The target was a bacterial Rrf2 family transcriptional regulator.

Target sequence: MSSFRFRKKTEYGMMMMSLLAKEGKGGLVSVRAMQEFGLPRSFLVKIARDLIRAKLIVPKEGRGGGYTITKDPAMISLKQVVEAIDGEMATTACLIHGTKKCPMEATCPHKSMMGKLTDEIGEVLAKYKLTDFENK

Starting nanobody, numbered sequentially along the chain: QVQLQESGGGLVQAGGSLRLSCKASGIIFNIYMMTWYRQAPGKERELVALIFDDGDIYTVDSVKGRFTISRDNVQNTVYLEMNNLKPEDTAVYYCNAMDEETDERYWGQGTQVTVSS

This is the structural model for those sequences.
Amino acid sequence: MSSFRFRKKTEYGMMMMSLLAKEGKGGLVSVRAMQEFGLPRSFLVKIARDLIRAKLIVPKEGRGGGYTITKDPAMISLKQVVEAIDGEMATTACLIHGTKKCPMEATCPHKSMMGKLTDEIGEVLAKYKLTDFENK
Amino acid sequence: QVQLQESGGGLVQAGGSLRLSCKASGIIFNIYMMTWYRQAPGKERELVALIFDDGDIYTVDSVKGRFTISRDNVQNTVYLEMNNLKPEDTAVYYCNAMDEETDERYWGQGTQVTVSS
Repeated sequence: MSSFRFRKKTEYGMMMMSLLAKEGKGGLVSVRAMQEFGLPRSFLVKIARDLIRAKLIVPKEGRGGGYTITKDPAMISLKQVVEAIDGEMATTACLIHGTKKCPMEATCPHKSMMGKLTDEIGEVLAKYKLTDFENK
Repeated sequence: QVQLQESGGGLVQAGGSLRLSCKASGIIFNIYMMTWYRQAPGKERELVALIFDDGDIYTVDSVKGRFTISRDNVQNTVYLEMNNLKPEDTAVYYCNAMDEETDERYWGQGTQVTVSS
């Protein structure tokens, strides 16, 4: 049994970003090229919307569709991609901005530790840039 | 069947303002992402600004603070308000609608904006 993995949508988002990173800023990756790489159409449109809202990609040029990366791939971390698709990272719900206050907050023995864990996981993901997916 | 018609272009002095309009027909306008692109002579068509169905926006850095995209879902119209225009803003401006279910994109014919120094 796998006990820890990214969601399929997130994995496909990372694959999509790696294709865009290879073409670089201003380069086009078409919808067809993404499908041929193995990105299911059922995920592609929703992933693209999330990435556009995060300002990591924009639509590029007309018919047939396609996208381009907005920034130097070396400046885009895995954390940014994961958070664009899955939202703010937290190890527990009470650490997520805008959630209801934890009913056990006053007596919670582990909130400080869970905050540190969230930060450390975020730091690990921030170390990986899109350029780290290149075969070197 | 899908038609996007731009208007509001023209000749303007540097520092001036224009408001572009793009009226859509043949689509359920309020569920489309709407985008303005521009193409300067000898250059590739580039994104200027986009507005999502819920009103969230993205604007490229080169026009941020000067250009504002907005939409009117009753009139099926997207606008680009352009202020403090510069000669480098001279281009044909194109309206685009993106169908989020199919990723199909529809284009207008473009409207010329010319900014004289």

Binding was never measured, and all structures and outcomes here are computed predictions.

For the F52W, D56Y, Y58H mutant, predicted binding deteriorated sharply from its parent, the starting nanobody. In the parent's CDR2, F52 lay against the target's helical R49, I52 and R53, D56 paired with target R53, and Y58 touched target K55 and V58. The mutant could not be placed reliably, perhaps because it lost a charge pair while adding bulk.

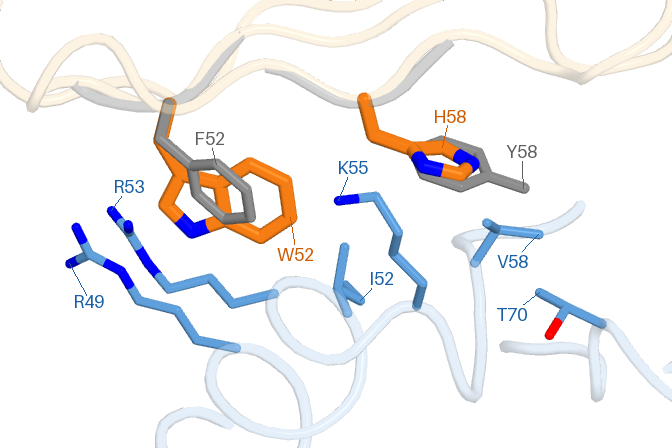
F52W and Y58H on the parent's pose near target R49, I52, R53, K55 and V58, with old side chains gray, new ones orange and target residues blue. The close-ups each come from a single predicted structure, whose polar contacts are dashed; the discussion ignores those that don't recur across predictions.

When F52E, E101A and R105M were put into the binder, predicted affinity fell steeply. In the parent's CDR3, E101 only grazed target V45, but R105 touched target G65 and hydrogen-bonded to the G66 backbone. Losing that bond and the F52 ring may explain why no dependable pose emerged.

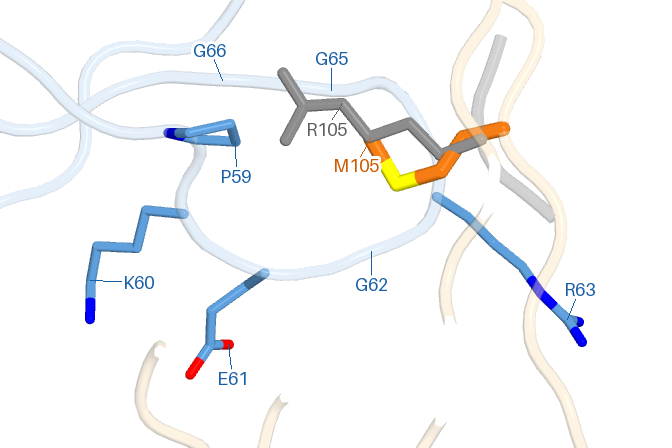
R105M on the parent's pose near target E61, G65 and G66.

Upon F52Y, D53N and Y58L, the complex was predicted to form far less readily. Binder D53 had made salt bridges with target R49 and R53, which neutral asparagine cannot do. The mutant's placement was uncertain, and either ring substitution could also have contributed.

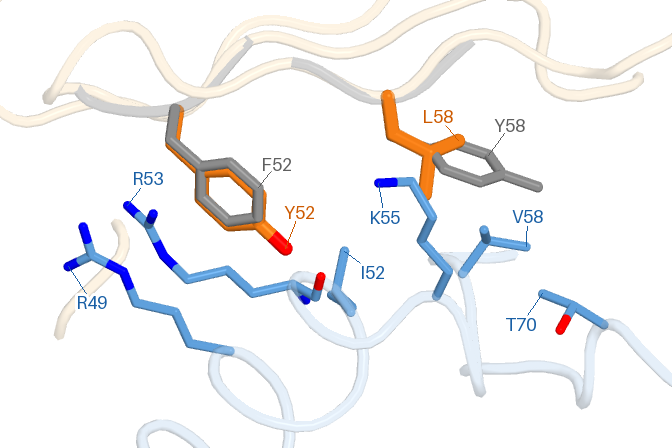
F52Y and Y58L on the parent's pose near target R49, I52, R53, K55 and V58.

Once M98F, E100I and R105H were in CDR3, computed affinity was higher, and this mutant became the parent. M98 had only brushed target Y67, whereas F98 rested on target P59. I100 gave up a salt bridge to target R49 but lay against R49, I52 and R53. H105 traded the target glycines for packing and a hydrogen bond with target E61.

The pose shifted, bringing binder M33 to target I52 and framework Y37 to target E61, while binder E44, L50 and F52 each lost a contact. Added nonpolar packing plausibly outweighed the losses, since even arginine offers a hydrocarbon stem.

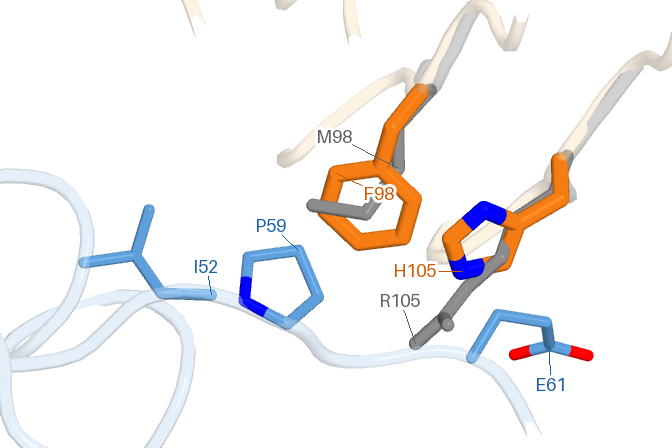
R105H and M98F near target I52, P59 and E61, with the earlier binder laid onto the mutant's pose.

For the Y58I, H105I mutant, modelled binding worsened greatly, with no trustworthy pose. The parent's Y58 now lay against target V58 and T70. Isoleucine could supply neither that flat ring nor the hydrogen bond from H105 to target E61.

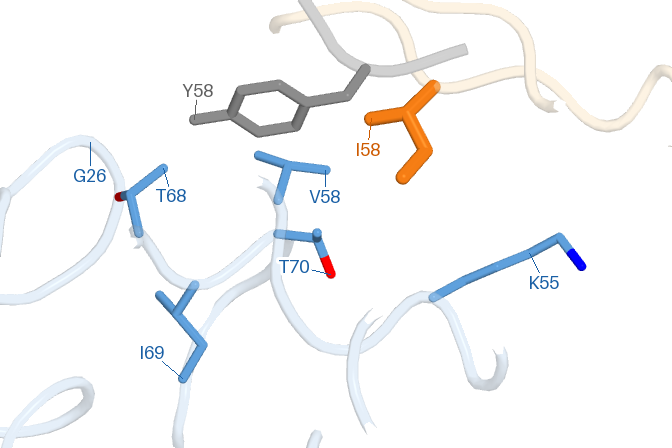
Y58I near target K55, V58 and T70.

Putting M33W, D56W and I100W into the binder cut predicted affinity severely. M33 in CDR1 had contacted target I52 and P59, D56 had paired with target K55, and I100 had fitted against the target helix. No convincing complex emerged, possibly because the tryptophans crowded these sites.

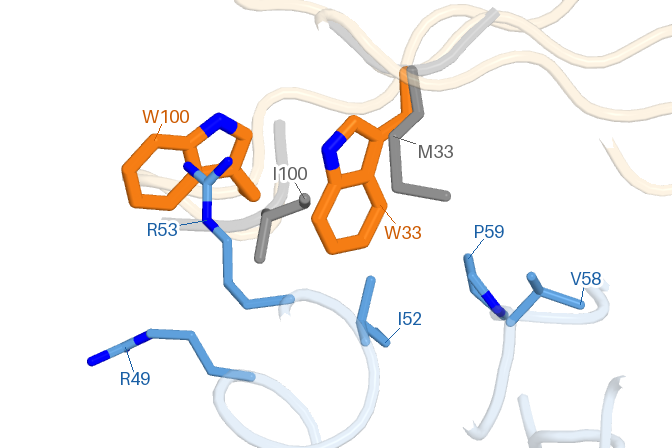
I100W and M33W on the parent's pose near target R49, I52, R53 and P59.

Upon I28T and L50V, the modelled complex formed more readily, and both were carried forward. Position 28 in CDR1 had no lasting target contact before or after, and V50 in CDR2 touched target V58 as leucine had. Binder M33 left target I52, Y37 stopped packing against target E61, and D53 lost its salt bridge to target R53. These contacts did not explain the gain.

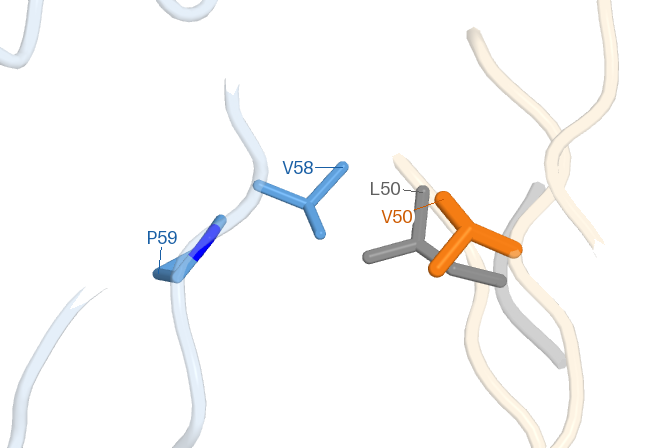
L50V beside target V58 and P59.

With M33L, V50L and D103A in the sequence, expected affinity was higher, giving a new parent. L33 kept the contact with target P59, and the restored L50 reached both V58 and P59. In CDR3, A103 exchanged a salt bridge to target R49 for contact with target V45. Binder E101 took up R49, which may have offset that loss. Framework Y37 and L47 settled against target E61 and K60 respectively, although H105 lost its hydrogen bond.

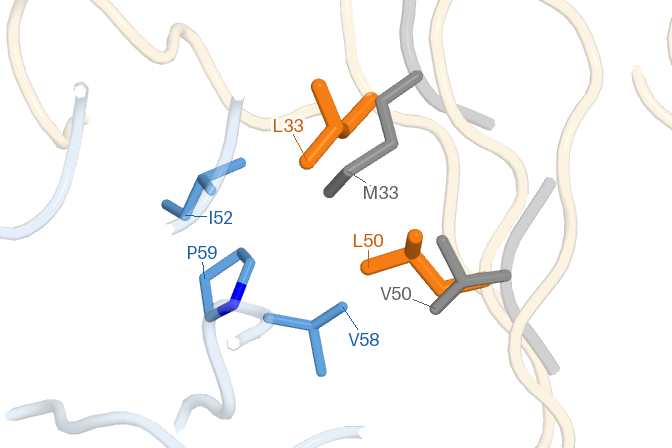
M33L and V50L near target I52, V58 and P59.

For the L33F, F52K, F98E mutant, predicted binding deteriorated badly, and no pose was credible. In the parent, L33 and F98 shared target P59, F52 and F98 shared target I52, and F52 also reached target K55 and V58. Charges probably suited this largely nonpolar patch poorly.

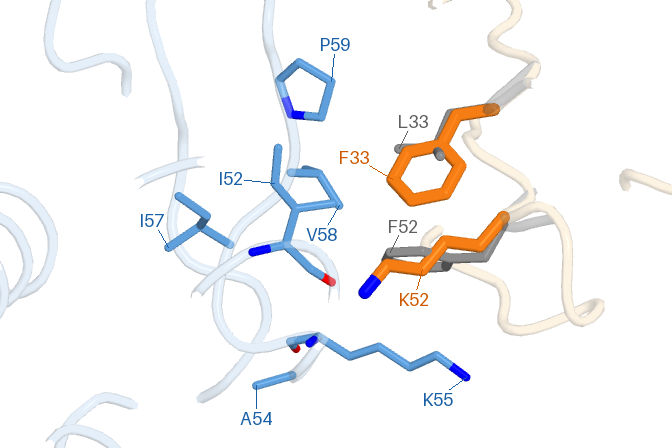
F52K and L33F on the parent's pose near target I52, K55, V58 and P59.

When D54N, D56R and Y58F went into CDR2, computed affinity dropped steeply. Both aspartates had formed salt bridges with target K55. N54 scarcely reached it, and R56 set a like charge against it. F58 retained the contacts with target V58 and T70, so the lost charge pairing seemed the likelier cause. Binder D61 and A103 also parted from target K25 and V45.

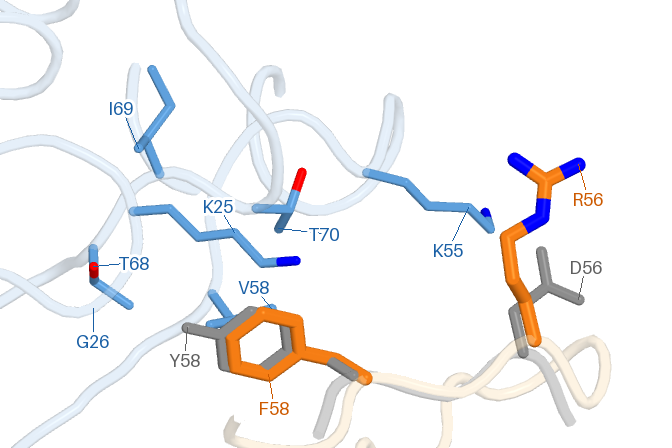
Y58F and D56R near target K25, K55, V58 and T70.

Upon Y32D, L33P and A103D, the complex was predicted to form much less readily, and its geometry was unresolved. Binder Y32 had made no stable contact, while L33 and A103 had touched target P59 and V45. Earlier parents had tolerated D103, so suspicion fell on CDR1, where proline may have distorted the backbone.

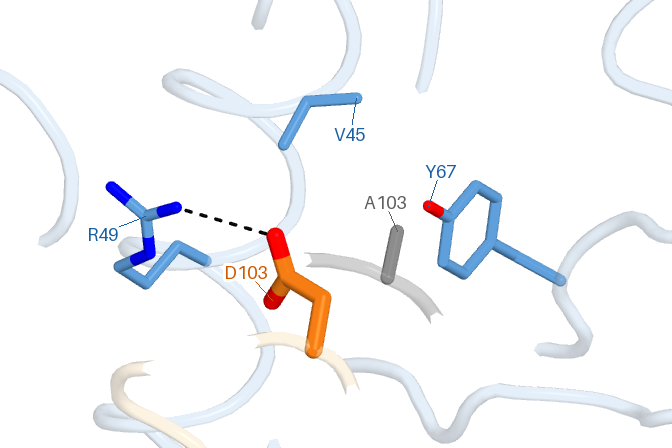
A103D near target V45, R49 and Y67.

Once Y58D and F98K were present, predicted affinity was far lower, with no reliable pose. Charged groups replaced rings that had covered target V58 and T70, and I52 and P59. Burying charges there would likely be costly.

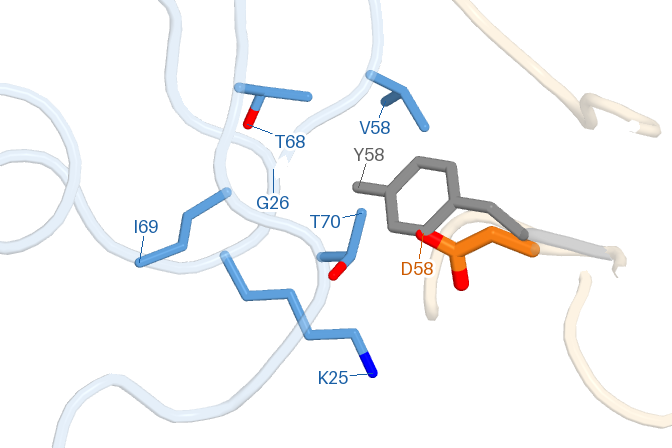
Y58D on the parent's pose near target V58 and T70.

For the Y58A, E101Q, H105Y mutant, modelled binding weakened greatly, and the nanobody sat differently. A58 touched target K55 instead of V58 and T70. Q101 lost the salt bridges to target R49 and R53, meeting V45 and bonding through backbone to R41. Y105 lay against target E61 and G65, but the new contacts apparently could not compensate.

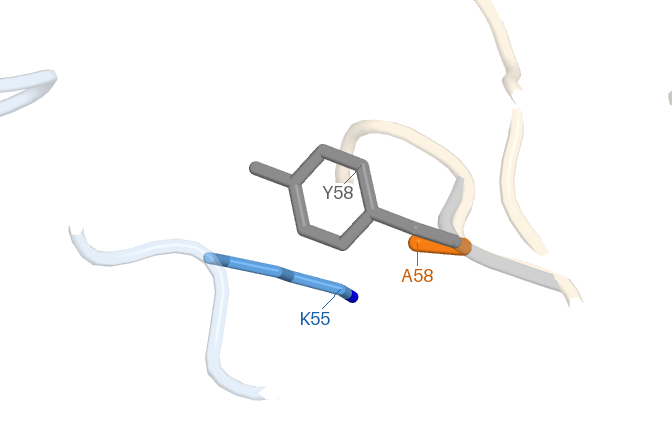
Y58A near target K55, with the parent laid onto the mutant's pose.

When Y58D, F98M and E101D were introduced, expected affinity fell sharply, and the binder could not be positioned with confidence. The rings on target V58 and P59 were again gone, and the shorter aspartate may have struggled to reach target R49 and R53.

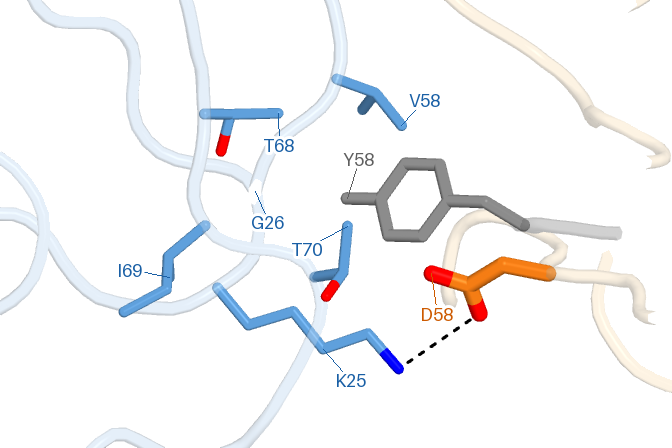
Y58D near target V58, T68 and T70.

Upon N30S, Y32E and L33A in CDR1, the modelled complex formed less readily. Position 30 still made no lasting contact, and E32 gained a salt bridge with target R53. However, A33 no longer held target P59 and A103 left target V45, suggesting that the lost packing outweighed the new pair.

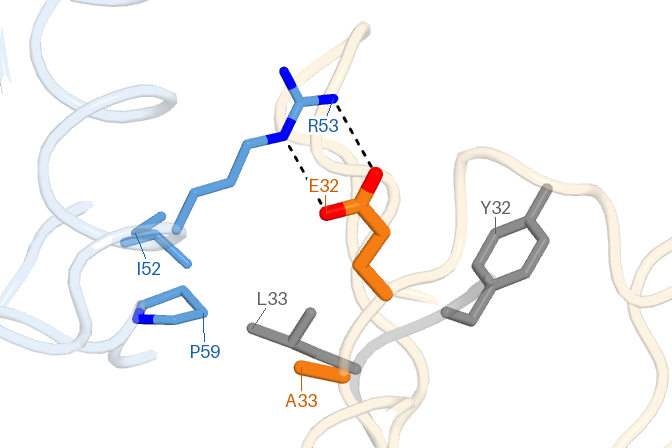
L33A and Y32E near target I52, R53 and P59.

The best design carried I28T, M33L, M98F, E100I, D103A and R105H. It was predicted to bind far better than the start, with moderate confidence in its interface.

Final sequence: QVQLQESGGGLVQAGGSLRLSCKASGITFNIYLMTWYRQAPGKERELVALIFDDGDIYTVDSVKGRFTISRDNVQNTVYLEMNNLKPEDTAVYYCNAFDIETAEHYWGQGTQVTVSS

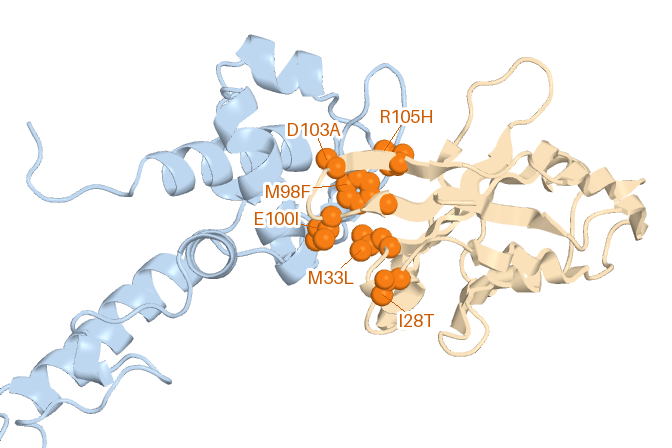
The final complex, with the target pale blue, the binder pale orange and side chains differing from the start as orange spheres.

The predictions favored nonpolar cover for target I52, V58 and P59, supplied by aliphatic L33, L50 and I100 and aromatic F52, Y58 and F98. Around this patch they favored acidic binder residues facing the target's basic ones: D54 and D56 at K55, and E101 at R49 and R53. Small A103 met target V45, while the rings of Y37, H105 and W107 lay against target E61.

They disfavored mutants that put charges at binder positions 52, 58 or 98, added tryptophan bulk, shortened L33 or removed the acids facing target K55. Because substitutions always came in groups, each single-position preference remained an inference.